Interviewer: A phenylalanine near the end of the target's chain sits against a cluster of nanobody side chains, several of them aromatic. The target is a helix-turn-helix conjugative transposon-like domain-containing protein from Eubacteriales, or possibly one domain of it.

Target sequence: MQKDSRKNEERLLPFETIKAATEGDVDAMDKILKHYKPYIVKLSIRTDGDKSYIDEDLRERLEAKLIAKTLEFETA

Starting nanobody: EVQLVESGGGLVQAGGSLRLFCAASGFTFSIALMAWLRQAPGKRREWVAMIFGEDLIRYADSVKDRFTISRDNAKNTVSLQMNSLKPEDTAIYFCAALDIESLLADDVEYHWGQGTQVTVSS

Modelled complex:
């Protein structure tokens, strides 16, 4: 297994969100993403005619929003 | 329409206990991020506890080991058990929710209740 989840997180996250994640509990943020991933995938499904597919750009943006909003609570 | 209604606040002696409840409606409760925050007079609002799904829980250091957050998805409620209360726990306590479907919006907003007062006397 040579998947690198850190590359995906760095590519998806805004700079300020990445900075806040490195100051917080990275393991907790990863667990939050894994918990919500199925729901976020459902939200990112698009229909083109009779076919459905995952809009990967949308999925990545939604994951970044979730992390940003979670960290916003912790720094309130 | 999303609604969050807090209850259970009141006056309690230091060292005592109190349990807060938040009744939620208007969104998919079982997958929402639910949180308690508090605001003491003259201070910034601070987070207290968060619960993600059923069992992923985080606490602020100031309340760790004294407060317990839990959720009941059948009743659409989240609760906060507060033990060993101190005068510095005096605040208005707010329930907050992040509806996962709202992540689609351009400007994602948390929903807030109106708050319930907790006063801890010495």
């Amino acid at each position: 297994m040579q998947k690198d989840s850190r590359k995906n997180e760095e590519r998806l996250l805004p700079f300020e969100t990445i900075k806040a994640a490195t100051e917080g509990d990275v393991d907790a943020m990863d667990k939050i993403l894994k918990h919500y991933k199925p729901y976020i995938v459902k939200l990112s499904i698009r229909t083109d005619g009779d076919k459905s597919y995952i809009d990967e750009d949308l999925r990545e943006r939604l994951e970044a929003k979730l992390i940003a909003k979670t960290l916003e609570f912790e720094t309130a | 329409e999303v609604q969050l209604v807090e209850s259970g606040g009141g006056l309690v002696q230091a060292g005592g206990s109190l349990r807060l409840f938040c009744a939620a409606s208007g969104f998919t409760f079982s997958i929402a991020l639910m949180a308690w925050l508090r605001q003491a007079p003259g201070k910034r609002r601070e987070w207290v506890a968060m619960i993600f799904g059923e069992d992923l829980i985080r606490y602020a250091d100031s309340v760790k080991d004294r407060f317990t957050i839990s959720r009941d998805n059948a009743k659409n409620t989240v609760s906060l058990q507060m033990n060993s209360l101190k005068p510095e726990d005096t605040a208005i306590y707010f329930c907050a929710a992040l509806d996962i479907e709202s992540l689609l919006a351009d400007d994602v907003e948390y929903h807030w209740g109106q708050g319930t007062q907790v006063t801890v006397s010495s």

Designer: That residue is target F73, numbering sequentially along each chain rather than by an antibody scheme. Every structure and binding outcome here is computed, not measured.

Interviewer: The first step is I31L+A32V+D106L. In binder CDR1, I31 lies against target Y39 and has a backbone hydrogen bond with target Y36, which A32 grazes. In CDR3, D106 brushes target K65. True or false: this variant and the start bind about equally?

Designer: False; predicted binding is far worse. No reliable pose emerges, so the contacts cannot single out a cause.

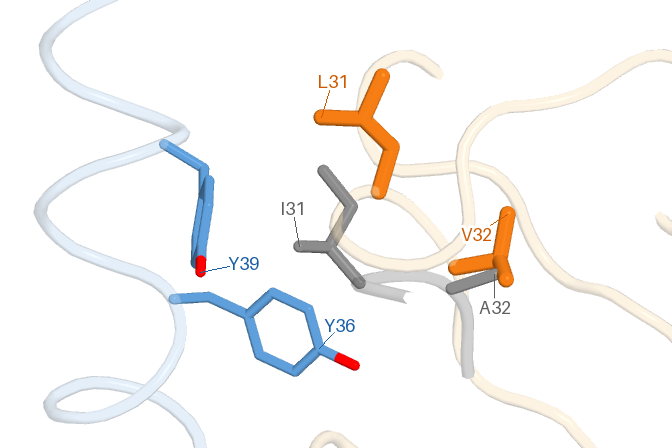
I31L+A32V is overlaid on the earlier pose near target Y36 and Y39, with old side chains gray, new ones orange and target residues blue. These views use one predicted model apiece and draw its polar contacts as dashes; the text goes by what most predictions agree on, which may be fewer bonds.

Interviewer: Binder L103, in CDR3, rests on target K65 and L66, with a backbone hydrogen bond to K65. After I31W+A32L+L103V, which also changes that CDR1 pair, how well does the nanobody bind?

Designer: Probably less well, so the start stays. The model cannot place this variant with confidence. Extra bulk near the target tyrosines or a shorter reach at 103 could be responsible.

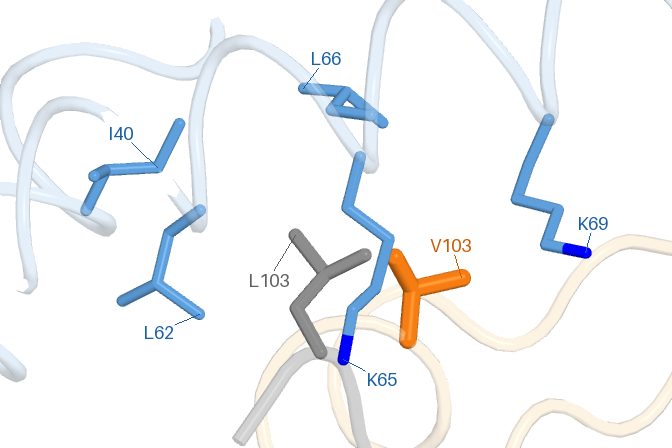
L103V is shown with target I40, L62, K65 and L66.

Interviewer: How does binding shift, if at all, with G53S+R58K+L104D? In CDR2, G53 skims target H35 and Y36, while R58 forms salt bridges with target D25 and E74 and touches A28. In CDR3, L104 lies on target L43 and L62.

Designer: It shifts upward in the prediction, making this the running best. S53 only grazes H35, K58 keeps just the E74 bridge, and D104 has little contact. Meanwhile, binder F52 gains a backbone hydrogen bond with target H35, and binder L103 reaches target I40 and L62. That resettling may outweigh the lost contacts, though no edit can be credited alone.

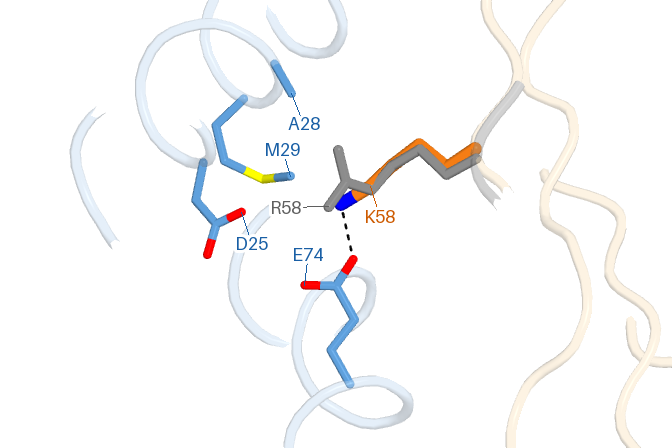
R58K is shown with target D25, A28 and E74.

Interviewer: I31V shortens the isoleucine lying on target Y39. Keep or toss?

Designer: Toss; predicted binding worsens. Valine retains the Y39 contact and the backbone bond with Y36, so the contacts don't explain the drop. Perhaps it covers the ring less fully.

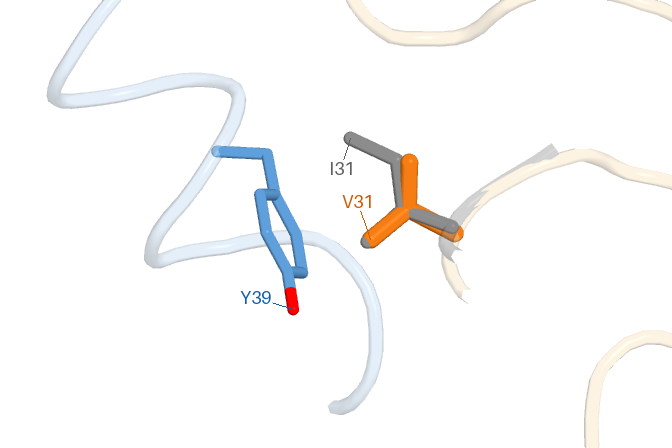
I31V is shown beside target Y39.

Interviewer: Would K58I+V108G hurt? Binder K58 pairs with target E74. V108, in CDR3, leans on target K65 and K69, with a backbone hydrogen bond to the latter.

Designer: Yes, it's predicted to hurt. I58 touches target A28 but cannot form a salt bridge, and G108 scarcely meets either lysine. Losing the charge pair, the valine's packing or both is the likely cost.

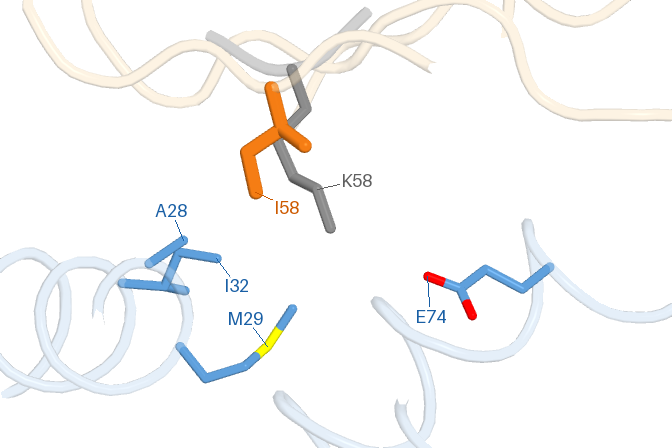
K58I is shown with target A28, I32 and E74.

Interviewer: Next is F52L+K58E+I100L. Besides its bond with H35, binder F52 nestles against target I32, Y36 and T70. K58 bridges to target E74, and I100 in CDR3 touches target Y36. True or false: binding stays about equal?

Designer: False; it's predicted to be far worse, with no dependable pose. Glutamate may repel the target's nearby acids, and leucine lacks phenylalanine's broad face, but the effects aren't separated.

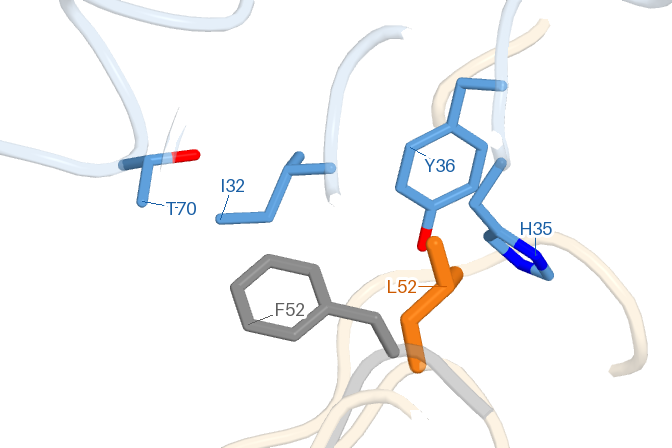
F52L is overlaid on the earlier pose among target I32, H35, Y36 and T70.

Interviewer: How well does it bind after I31W+L33F+L56V? Binder I31 sits on target Y39, L33 in CDR1 grazes target Y36 and T70, and L56 in CDR2 covers target K31 and I32.

Designer: Probably far less well. Its placement is too uncertain to read contacts from. Two larger rings in CDR1 might crowd the target helix, while valine might fall short of it.

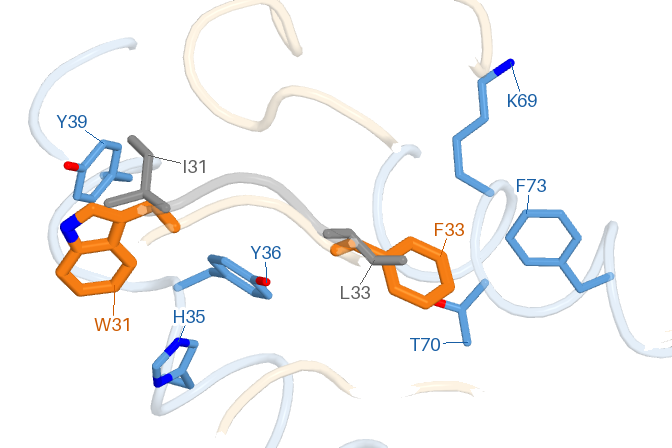
I31W+L33F is shown with target Y36, Y39, T70 and F73.

Interviewer: L56S alone replaces that leucine over target K31 and I32. Can you tell me whether binding shifts?

Designer: It's predicted to shift downward. Serine loses I32 and hardly reaches K31. A small polar group probably cannot replace leucine's cover of the isoleucine and the lysine's hydrocarbon stem.

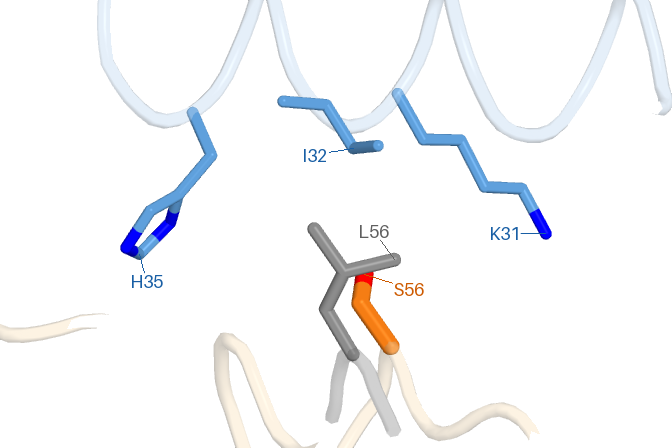
L56S is shown with target K31, I32 and H35.

Interviewer: I100W+L103D+D104W changes CDR3. I100 meets target Y36, L103 lies on target I40 and L62, and D104 brushes target L62 and K65. Keep or toss?

Designer: Toss; computed binding is far worse, and no trustworthy pose appears. Burying aspartate against hydrophobic residues is generally costly, and the tryptophans may not fit either.

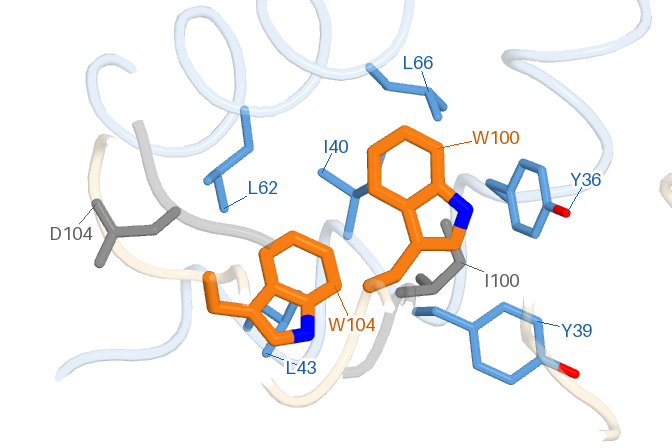
I100W+D104W is overlaid on the earlier pose near target Y36, I40, L43 and L62.

Interviewer: Would Y110W hurt? This CDR3 tyrosine rests against target K69 and F73 and hydrogen-bonds to the K69 backbone.

Designer: No, likely no real effect, and the running best stays. Tryptophan keeps the hydrogen bond and the F73 contact, though not the packing against K69. Both residues offer a ring and a hydrogen-bond donor, which may be enough.

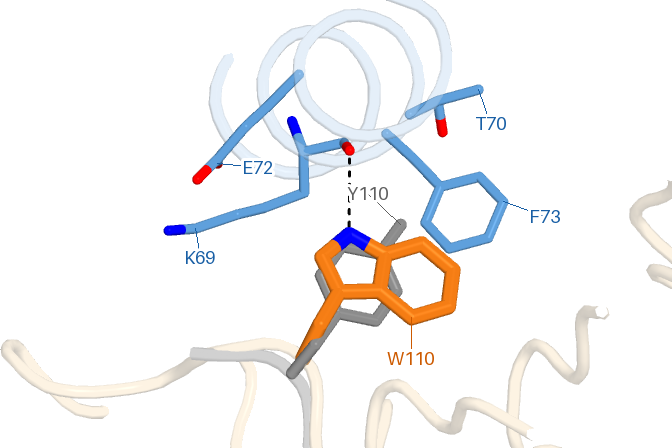
Y110W is shown with target K69, E72 and F73.

Interviewer: L56H puts a ring where leucine meets target K31 and I32. True or false: it binds about as well as the running best?

Designer: False; it's predicted to bind worse. Histidine holds K31 but loses I32, as serine does. Together they suggest that target I32 needs a nonpolar partner here.

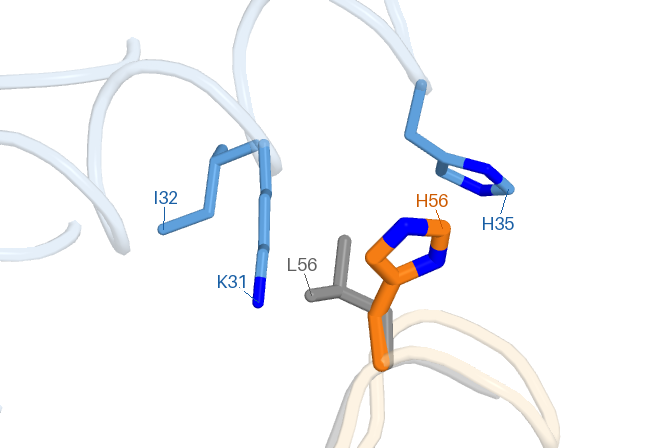
L56H is shown with target K31, I32 and H35.

Interviewer: What about binding after M50Y+I100Y+D104I? In CDR2, M50 lightly touches target T70, F73 and E74. I100 sits against target Y36, and D104 skims target L62 and K65.

Designer: Probably far weaker. The model settles on no convincing arrangement. All three side chains grow, so crowding is plausible, but there are no contacts to confirm it.

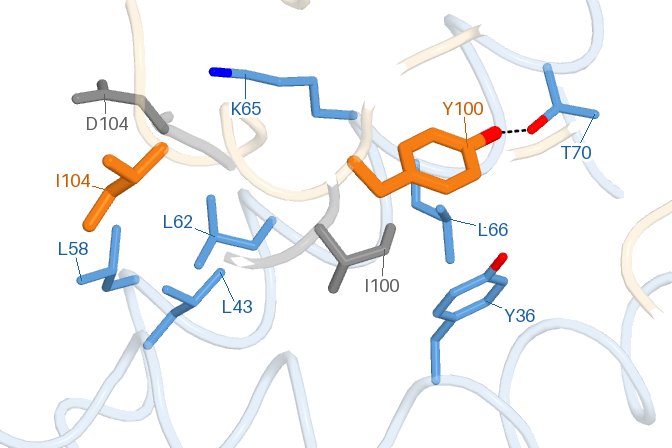
I100Y+D104I is shown with target Y36, L43, L62 and L66.

Interviewer: Does binding shift with L33I? The binder's leucine only just reaches target Y36 and T70.

Designer: It shifts upward in the prediction, and this becomes the running best. I33 now packs against Y36. Binder F52 gains a backbone hydrogen bond with Y36 too, and binder L103 gains one with target K65. Isoleucine branches closer to the backbone, which probably puts the same bulk where the tyrosine can use it.

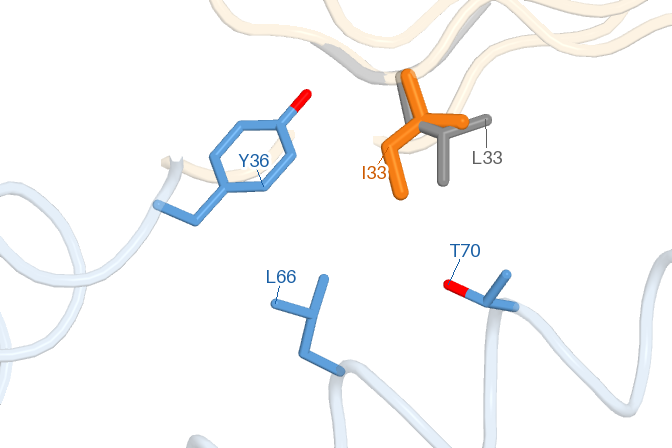
L33I is shown with target Y36, L66 and T70.

Interviewer: I31F makes the residue beside target Y36 and Y39 aromatic. Keep or toss?

Designer: Toss; predicted binding worsens greatly. F31 keeps both the backbone bond and the Y39 packing, so the contacts give no explanation. Since the smaller valine also does worse, isoleucine's particular shape seems to matter.

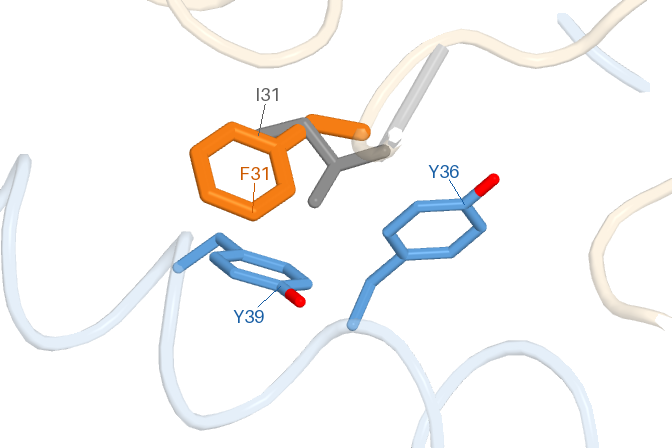
I31F is shown with target Y36 and Y39.

Interviewer: Would M50Y+D104Y hurt? In the running best, binder M50 lies against target T70 and F73, and D104 against target L62.

Designer: Yes, it's predicted to hurt badly. Y50 hydrogen-bonds to target E74 and the T70 backbone but leaves F73, and Y104 makes only glancing contact. Binder F52 loses its bond with target Y36, and binder L103 loses target I40. The new hydrogen bonds apparently don't repay the disturbed fit.

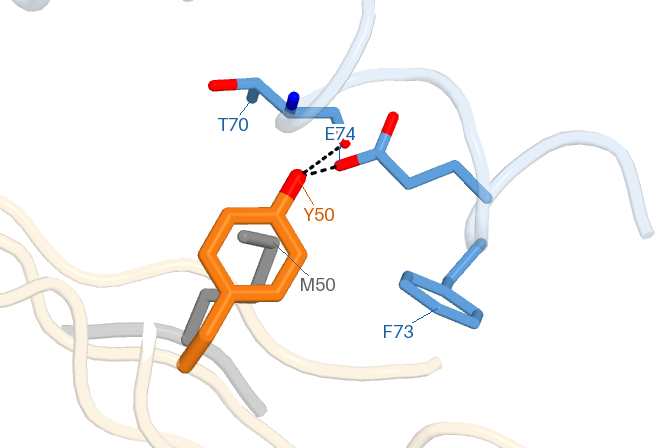
M50Y is shown with target T70, F73 and E74.

Interviewer: Take A35N+K58R. Binder A35, in CDR1, touches target F73, and K58 pairs with target E74. True or false: this and the running best bind about equally?

Designer: False; it's predicted to bind better, and both edits carry forward. N35 still touches F73, while R58 bridges to target D25 as well as E74. Arginine's broad charged tip suits spanning two acids, though its share cannot be separated from the asparagine's.

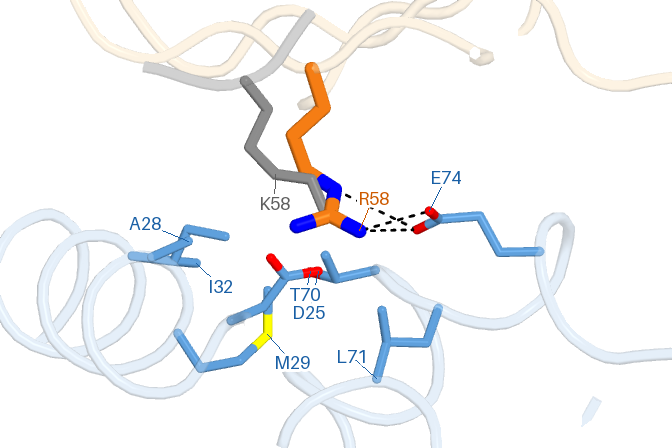
K58R is shown with target D25, A28 and E74.

Interviewer: How well does it bind after I31W+E101I? Binder I31 still rests on target Y39, and E101 in CDR3 brushes target L43.

Designer: Probably far less well, with no reliable pose. Every variant carrying W31 fares worse, which fits limited room there, but each includes other edits.

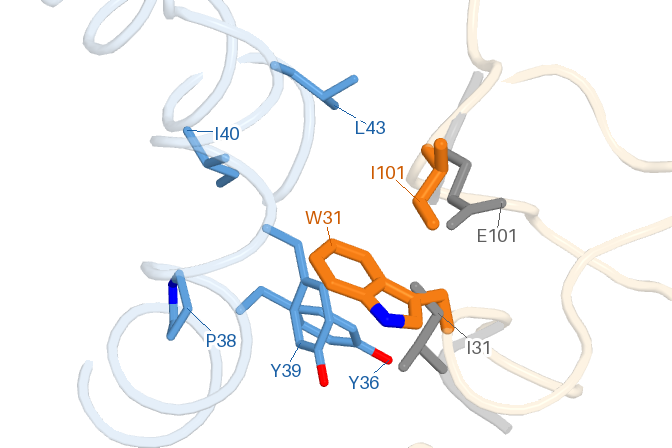
I31W+E101I is overlaid on the earlier pose near target Y36, Y39 and L43.

Interviewer: How does binding shift, if at all, with D104V? That aspartate lies against target L62.

Designer: It doesn't shift appreciably in the prediction, so aspartate stays. V104 meets target L43 and L62, but neighbouring L103 loses target I40 and L62. The gain and loss may cancel.

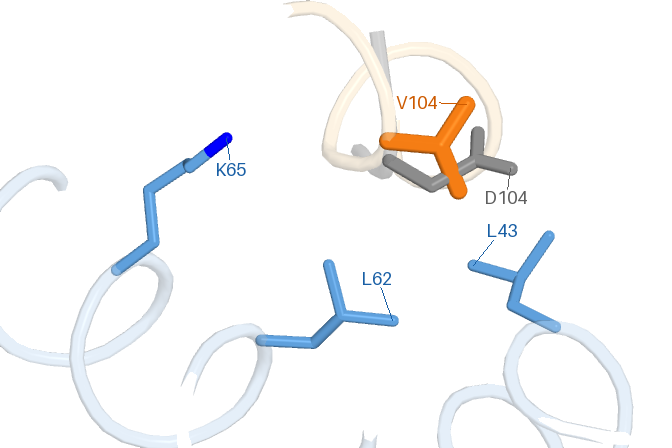
D104V is shown with target L43, L62 and K65.

Interviewer: Which design comes out best overall?

Designer: The one carrying L33I+A35N+G53S+L104D, with arginine back at 58. Its predicted binding is far better than the start's, and its modelled interface is moderately confident.

Final sequence: EVQLVESGGGLVQAGGSLRLFCAASGFTFSIAIMNWLRQAPGKRREWVAMIFSEDLIRYADSVKDRFTISRDNAKNTVSLQMNSLKPEDTAIYFCAALDIESLDADDVEYHWGQGTQVTVSS

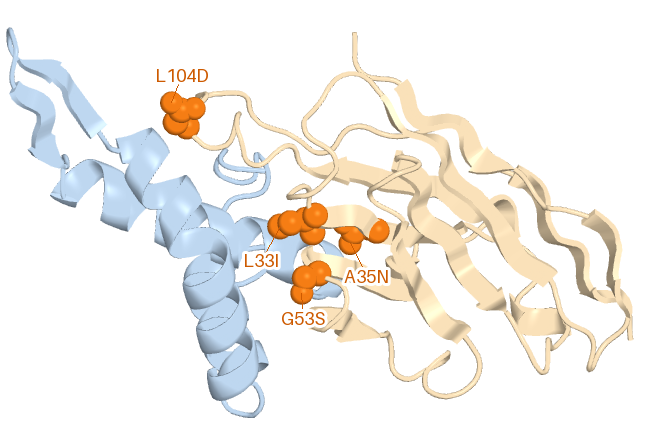
The whole final complex shows the target in pale blue and the binder in pale orange, with side chains that differ from the start as orange spheres.

Interviewer: So what does this target want from a binder?

Designer: The predictions favor closely fitted hydrophobic side chains along the helix bearing target I32, Y36 and Y39. Single edits give the clearest evidence: isoleucine at binder 31 and 33, and leucine at 56. Combined edits suggest also keeping binder F52 and I100 against target Y36, M50 against target T70, and L103 and V108 along the stretch from target L62 to K69.

They also favor a positive charge at binder 58, where arginine reaches both target D25 and E74. Target F73 stays surrounded by binder N35, the framework's L37, W47 and W112, and an aromatic residue at 110, where tyrosine and tryptophan do about equally well. Binder 104 accepts aspartate or valine.

The predictions argue against shrinking or enlarging binder 31 and against polar residues at 56. Less certainly, they disfavor acids at 58 or 103 and large rings at 33, 50, 100 or 104.